Side-chain replacements in a minibinder against a Streptomyces SH3 domain-containing protein

A protein surface built from strands and loops poses a double chemical problem: a binder must fit its uneven shape, and must also compensate every polar group it takes away from water. The target here, an SH3 domain-containing protein from Streptomyces, set that problem for a 71-residue minibinder.

Target sequence: MHLTRRLFTTAAAFVLATALSTAPPAAAAPTASAPCTSMWKAAHKVAVRKPAGNEGPVATTASPLVRYLRRGEKVRSCVVAIGRGGRSAYQECGGGSQWRIVLGGQVPARCLKRARP

Starting binder sequence: LEGLLAMPAATPEARERYIERLAAMSEEEQDRYFKEELDEAARQGITPENPANYIAFYKRLAREYAEARQQ

Predicted complex (target, then binder):
Amino acid sequence: MHLTRRLFTTAAAFVLATALSTAPPAAAAPTASAPCTSMWKAAHKVAVRKPAGNEGPVATTASPLVRYLRRGEKVRSCVVAIGRGGRSAYQECGGGSQWRIVLGGQVPARCLKRARP
Amino acid sequence: LEGLLAMPAATPEARERYIERLAAMSEEEQDRYFKEELDEAARQGITPENPANYIAFYKRLAREYAEARQQ
């Protein structure tokens, strides 16, 4: 005979092994947000704007308003849109032409401060 | 904006389709695809602060997606 024994009572296998095995704590479908861990915080209310279809890829102060970030609201972003001056320039927050891409649109980058995740 | 750099703002469904598409590519195809996307984004003034992190993350998700389909 064999010692047929339920070596595989380690059905444990099926515990999670089968489970997606990914078993990462964040199993969490940390989804697409995982590769970007940089958080930014609005020091005051600031508009989120999205370039209109007839605009280039960088927002301007005239771009359609999508929403506001509230004072203290944190947003995730690891991408900037670098304006070339002109219409992309803003005077807010000390002025600049770099826009930070957040959920829904773009925000003058100088209006955000790095925050803890 | 579509592709890699749009994913942080994309819906979950759009992200899943993006991952599915990447999973159907070879690694060489993926690398060419990411390079082309980053080159186009740069022409548009769109700059990721750490593109290697994005690429590595989505390559891993694509690999995991493909592996899950192999059972």

All structures were computed, and each effect reflects a model's rating of the predicted interface, with nothing measured. Every mutant was made from and compared with the running best, initially the starting binder, which could not be placed reliably on the target. Replacements always refer to the binder, and target residues are marked as such.

1. Glu49Leu + Phe57Leu + Tyr58Val was predicted to impair binding. It removed a loop charge and exchanged two aromatic rings in helix 4 for smaller aliphatic groups. Neither parent nor mutant docked convincingly, so contacts could not explain the decline.

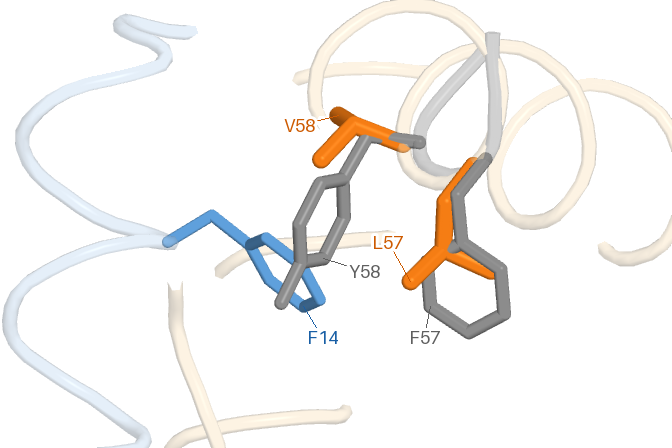
Phe57Leu and Tyr58Val near target Phe14, with the old binder laid onto the new pose, old side chains gray, new ones orange and target residues blue. Dashes in these pictures mark polar contacts in a single prediction; some don't hold up in repeat predictions, and the text doesn't count them.

2. Thr47Lys + Glu49Phe was also predicted to be harmful. The binder's strand gained a positive charge, and the following loop traded an acid for an aromatic ring. The placement remained too uncertain to interpret.

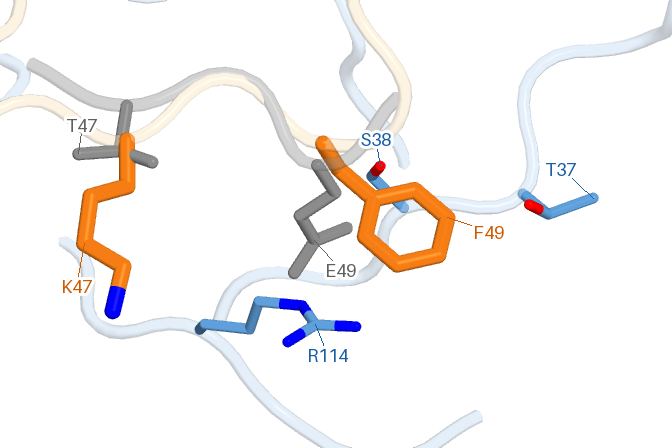
Thr47Lys and Glu49Phe near target Thr37, Ser38 and Arg114, with the old binder laid onto the new pose.

3. For Ala9Val + Gln44Phe, the prediction was impaired binding. Extra hydrophobic bulk in an early loop and in helix 3 produced no well-defined complex, and the starting binder remained the running best.

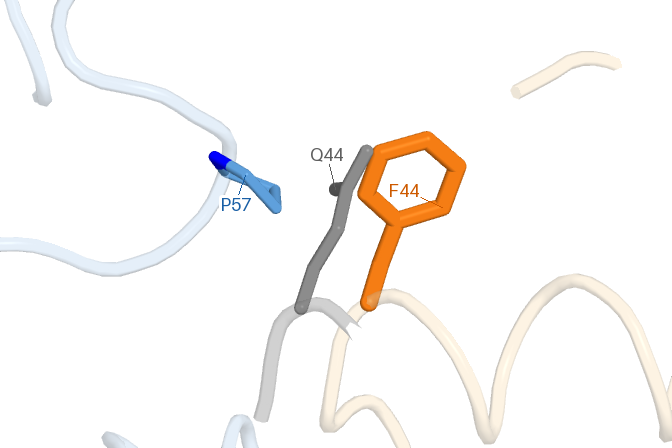
Gln44Phe beside target Pro57.

4. Gln44Asn + Glu49Asp was predicted to improve binding greatly. Each side chain lost one methylene while keeping its functional group, and a credible complex emerged. Asn44 rested against target Pro57. Asp49 packed against target Cys78, shared a backbone hydrogen bond with it, and formed a salt bridge with target Arg100. This mutant alone could not divide the credit, and both replacements were carried forward.

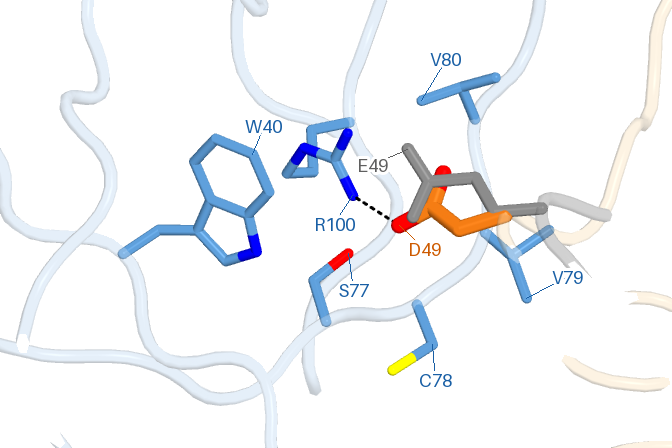
Glu49Asp among target Trp40, Cys78, Val80 and Arg100.

5. Gly45Ile + Glu64Ile was predicted to be very harmful. Gly45, in the loop before the binder's strand, had made a backbone hydrogen bond with target Ile82, while Glu64 in helix 4 had no consistent partner on the target. The mutant could no longer be placed reliably. Crowding at position 45 seemed the likelier cause, though both changed together.

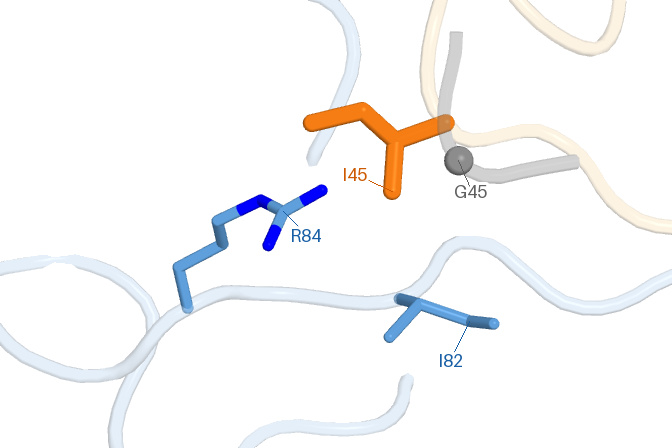
Gly45Ile beside target Ile82 and Arg84.

6. Asn44Met was predicted to be harmless, with no real gain. Methionine lay against target Pro57 as asparagine had, and a shift of the binder brought its Met7 onto target Cys36. Position 44 apparently accepted either a polar or a nonpolar side chain. The running best kept Asn44.

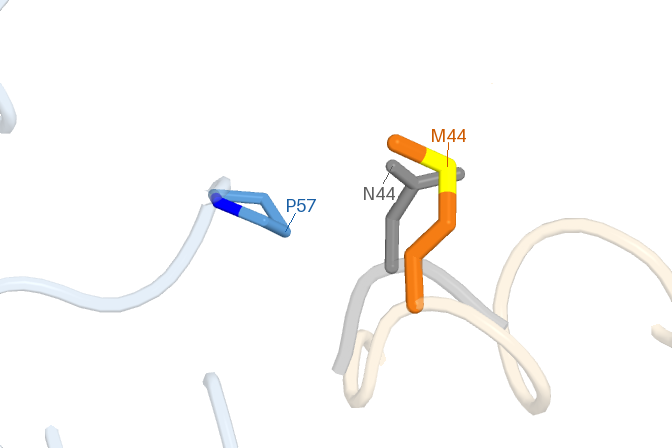
Asn44Met beside target Pro57, with the old binder laid onto the new pose.

7. Tyr54Gln impaired predicted binding. The helix 4 tyrosine had made no persistent target contact, and glutamine only grazed target Ala34 and Cys78 in a shifted pose. The contacts explained little, although the ring may have supported the binder's own fold.

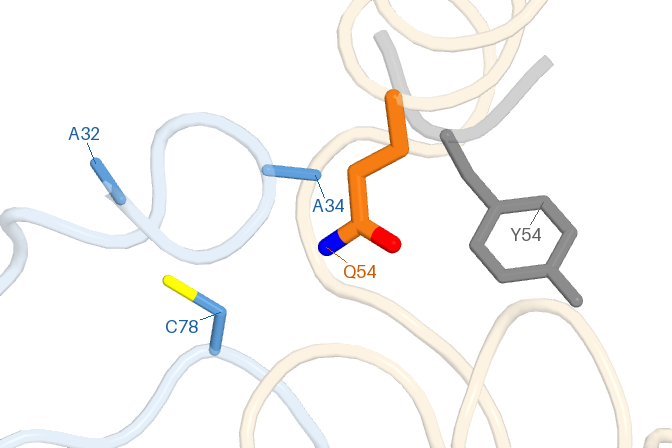
Tyr54Gln near target Ala32, Ala34 and Cys78.

8. Gly45Gln + Glu64Phe + Tyr65Ile was predicted to be harmful. Gln45 kept the backbone hydrogen bond with target Ile82, added another bond to that backbone, and touched target Pro57, Val58 and Arg84. In helix 4, Phe64 and Leu61 reached target Pro30, while Ile65 brushed target Phe8. However, the binder moved and its Asn44 left target Pro57. The added contacts may have come at the cost of a poorer overall fit.

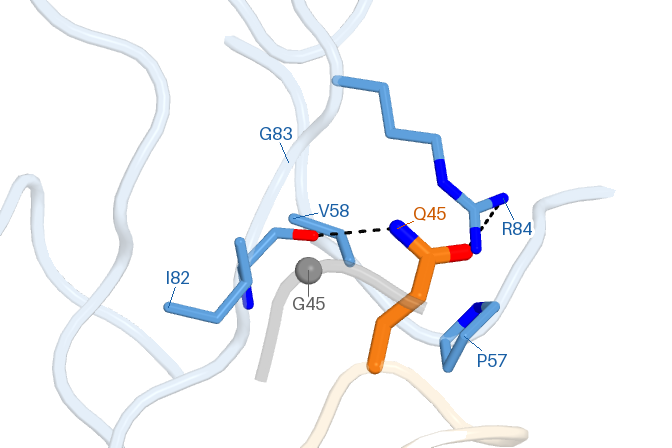
Gly45Gln among target Pro57, Val58, Ile82 and Arg84.

9. Arg15Phe was predicted to be helpful and joined the running best. The helix 2 arginine had only skimmed target Thr31, and phenylalanine found no lasting target contact. Since the pose shifted, an indirect effect through the binder's own packing was possible, but no direct interaction accounted for the gain.

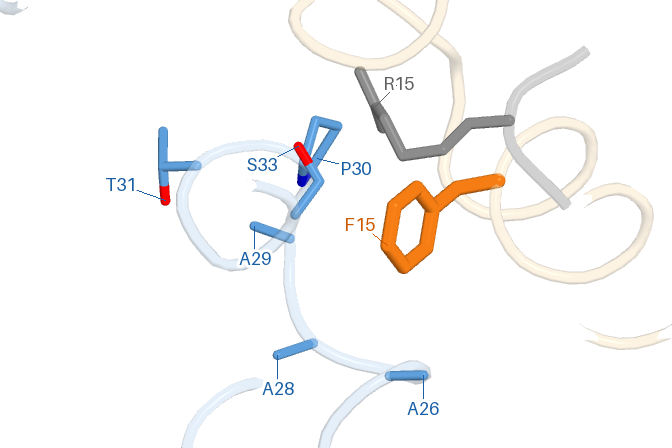
Arg15Phe with target Ala29, Pro30, Thr31 and Ser33.

10. Asp49Glu + Tyr58Phe was predicted to impair binding severely. Asp49 had engaged target Cys78 and Arg100, whereas Tyr58 in helix 4 had no regular contact across the interface. With the acid lengthened and the hydroxyl removed, the docking became uncertain. Either replacement could have contributed.

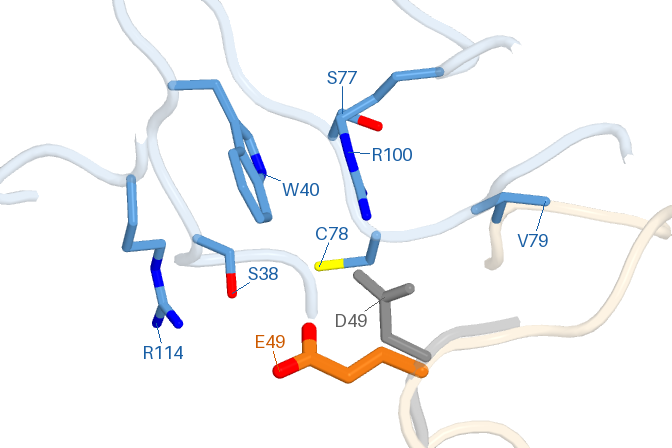
Asp49Glu near target Ser38, Cys78 and Arg100, with the mutant laid onto the earlier pose.

11. Pro8Phe + Pro48Thr + Ala68Val improved predicted binding, and all three were kept. Pro8 in helix 1 had scarcely reached target Leu103. In the adjusted pose, Phe8 nestled among target Cys36, Ser77, Cys78, Val79, Ile101, Val102 and Leu103, a largely nonpolar patch suited to an aromatic ring, and made a backbone hydrogen bond with target Gly104. In the strand, Pro48 had only grazed target Cys78 and Val79, whereas Thr48 hydrogen-bonded to the backbone of that cysteine. Position 68 stayed out of the interface. Both proline replacements plausibly helped, but neither was isolated.

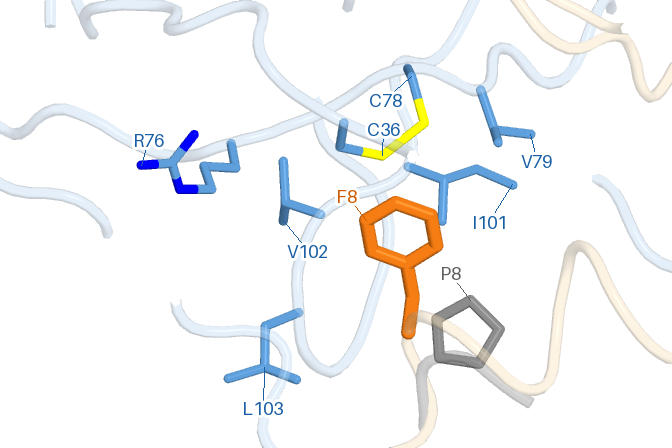
Pro8Phe among target Cys36, Val79, Ile101 and Leu103, with the old binder laid onto the new pose.

12. Asp49Glu on its own was predicted to be very harmful. Glutamate preserved the interactions with target Cys78 and Arg100 and even added a hydrogen bond to target Ser38, but the binder shifted and its Phe8 lost target Cys36. With charge unchanged, the likely problem was length: accommodating the extra methylene may have displaced the binder. This also suggested that Asp49 had mattered in mutant 4.

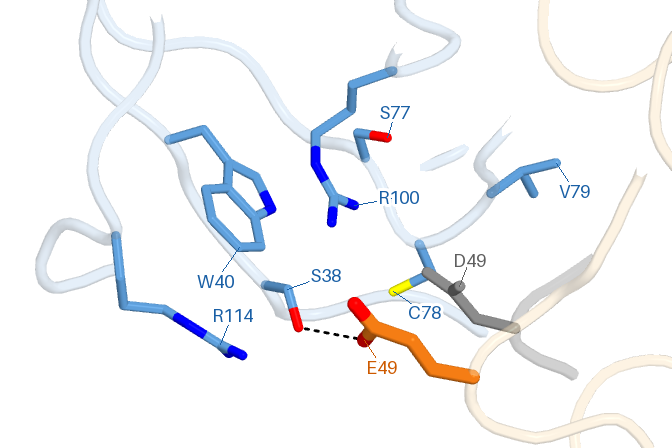
Asp49Glu among target Ser38, Trp40, Cys78 and Arg100.

13. Leu1Phe + Ile19Met + Tyr54Glu was predicted to impair binding greatly. The binder adopted a different pose, in which the previously unengaged position 1 lay on target Ile101. Glu54 pressed against target Pro35, which tyrosine had only brushed, and position 19 in helix 2 stayed clear of the target. No single cause could be assigned, although losing Tyr54 had also hurt in mutant 7.

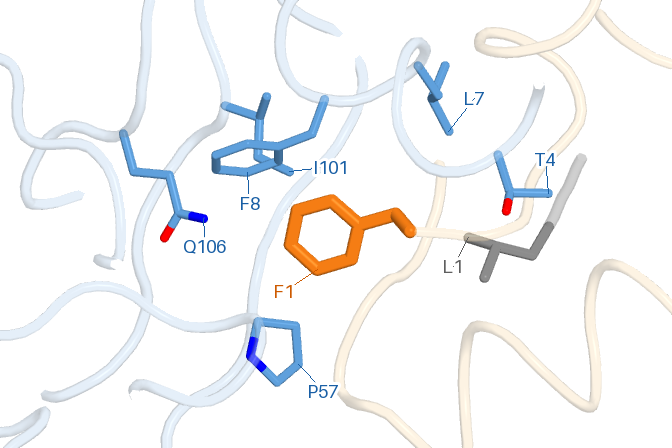
Leu1Phe near target Pro57, Ile101 and Gln106, with the old binder laid onto the new pose.

14. With Ile46Lys, predicted binding was severely impaired. This strand isoleucine had packed against target Pro57, Ala81 and Ile101, and the lysine mutant had no dependable placement. Burying a charge among those nonpolar side chains would probably cost hydration without offering a compensating partner.

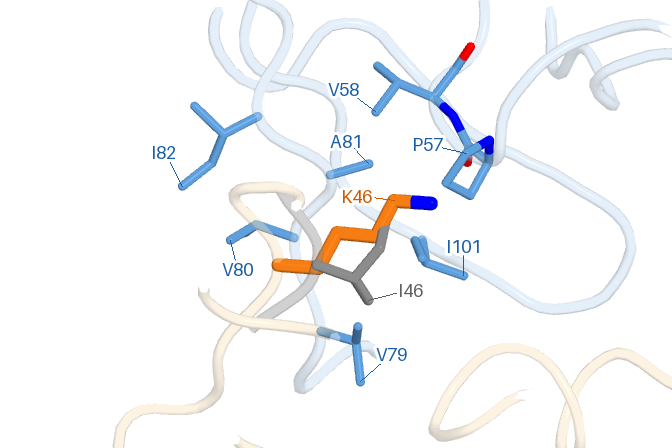
Ile46Lys among target Pro57, Ala81 and Ile101, with the mutant laid onto the earlier pose.

15. Glu16Val left predicted binding essentially unchanged and was not kept. The pose shifted, but neither side chain at this helix 2 position held a target contact, which probably explained the tolerance.

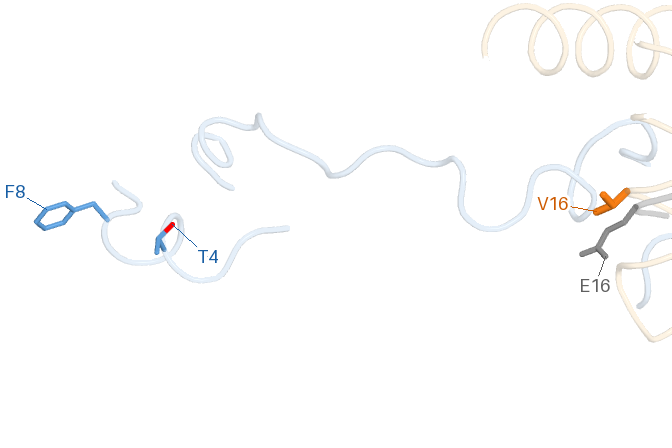
Glu16Val with target Thr4 and Phe8.

16. Met7Gln + Asp49Glu was predicted to be strongly harmful. Met7 in helix 1 had rested on target Pro35, while glutamine merely skimmed target Pro35, Cys36 and Leu103. Glu49 again bonded to target Ser38 and Cys78, but the salt bridge to target Arg100 was gone. As the binder moved, its Leu5 gained target Ile101 and its Phe8 lost target Cys36 and Val79. Given mutant 12, glutamate alone could have explained the damage.

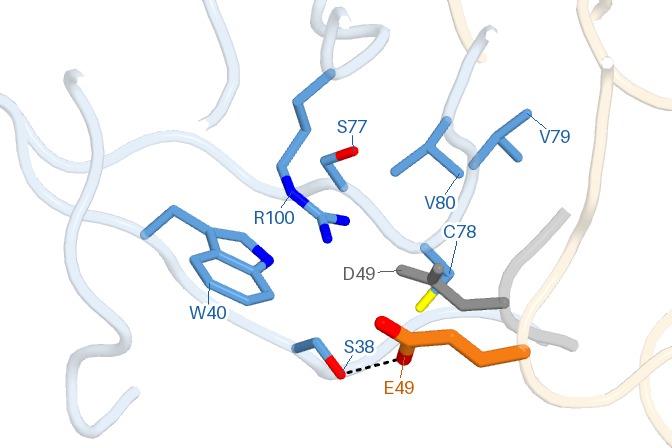
Asp49Glu beside target Ser38, Cys78, Val79 and Arg100.

17. Phe8Ile + Arg60Gln sharply impaired predicted binding. Phe8 had covered the patch around target Val79 and Ile101, whereas Arg60 in helix 4 had hardly reached target Ala32. The mutant gave no trustworthy complex. A smaller, branched side chain probably could not stand in for the ring, although Arg60Gln was not tested separately.

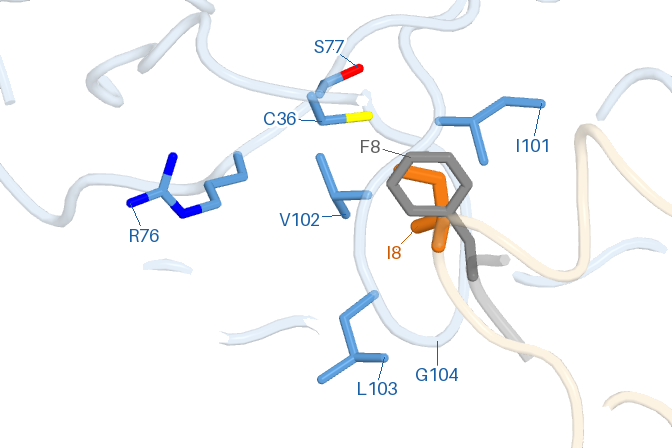
Phe8Ile near target Cys36, Ile101, Leu103 and Gly104, with the mutant laid onto the earlier pose.

18. Gly45Val was predicted to be very harmful. Glycine had paired its backbone with target Ile82, and valine alone was enough to make the docking unreliable. Together with the isoleucine and glutamine mutants, this suggested that the loop needed glycine's small size or backbone freedom, and tolerated beta-branching least.

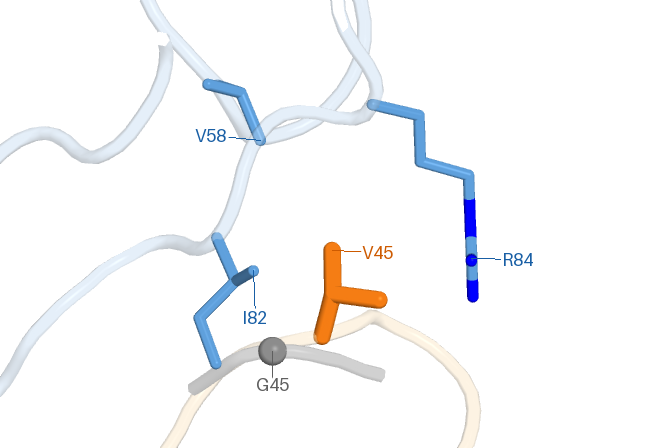
Gly45Val beside target Val58, Ile82 and Arg84.

19. Ile46Val was predicted to be harmless but no better, so Ile46 stayed. In a shifted pose, valine retained target Pro57 and Ala81 and gave up target Ile101. Set against the lysine result, nonpolar character seemed to matter more here than one methyl group.

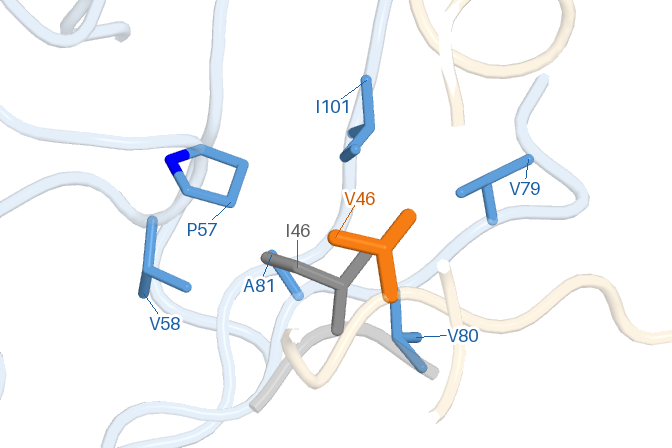
Ile46Val among target Pro57, Ala81 and Ile101.

The overall best was mutant 11, which differed from the start by Pro8Phe + Arg15Phe + Gln44Asn + Pro48Thr + Glu49Asp + Ala68Val. It had a confidently modelled interface and was predicted to bind far better than the starting binder.

Final binder sequence: LEGLLAMFAATPEAFERYIERLAAMSEEEQDRYFKEELDEAARNGITTDNPANYIAFYKRLAREYAEVRQQ

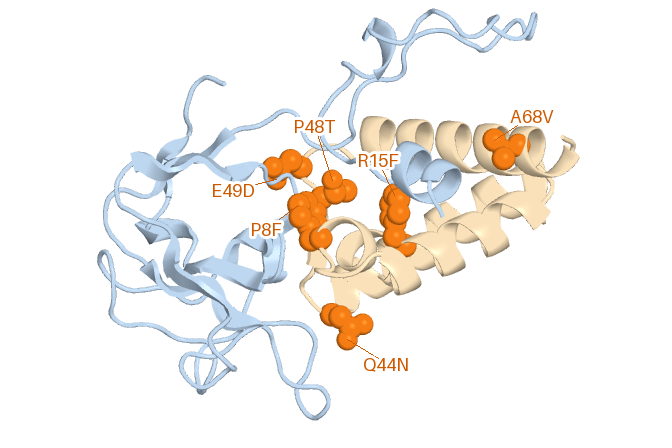
The whole final complex, with the target pale blue, the binder pale orange and side chains that differ from the start as orange spheres.

For this target, the predictions favored a binder strand and flanking loops that hydrogen-bonded to the target backbone: binder Gly45, Thr47 and Asp49 paired with target Ile82, Val80 and Cys78, respectively, with Thr48 also bonding to that cysteine. Along this stretch they favored glycine at 45, a nonpolar isoleucine or valine at 46, and the short acid aspartate at 49, facing target Arg100. A second anchor appeared to be an aromatic ring at binder position 8, on the patch around target Val79, Ile101 and Leu103, while binder Met7 and Phe57 covered target Pro35.

Elsewhere in the binder, position 44 accepted asparagine or methionine, and Phe15 and Tyr54 were preferred for reasons the contacts did not reveal. The predictions argued against a side chain at 45, lysine at 46, glutamate at 49 and, less certainly, losing the ring at 8.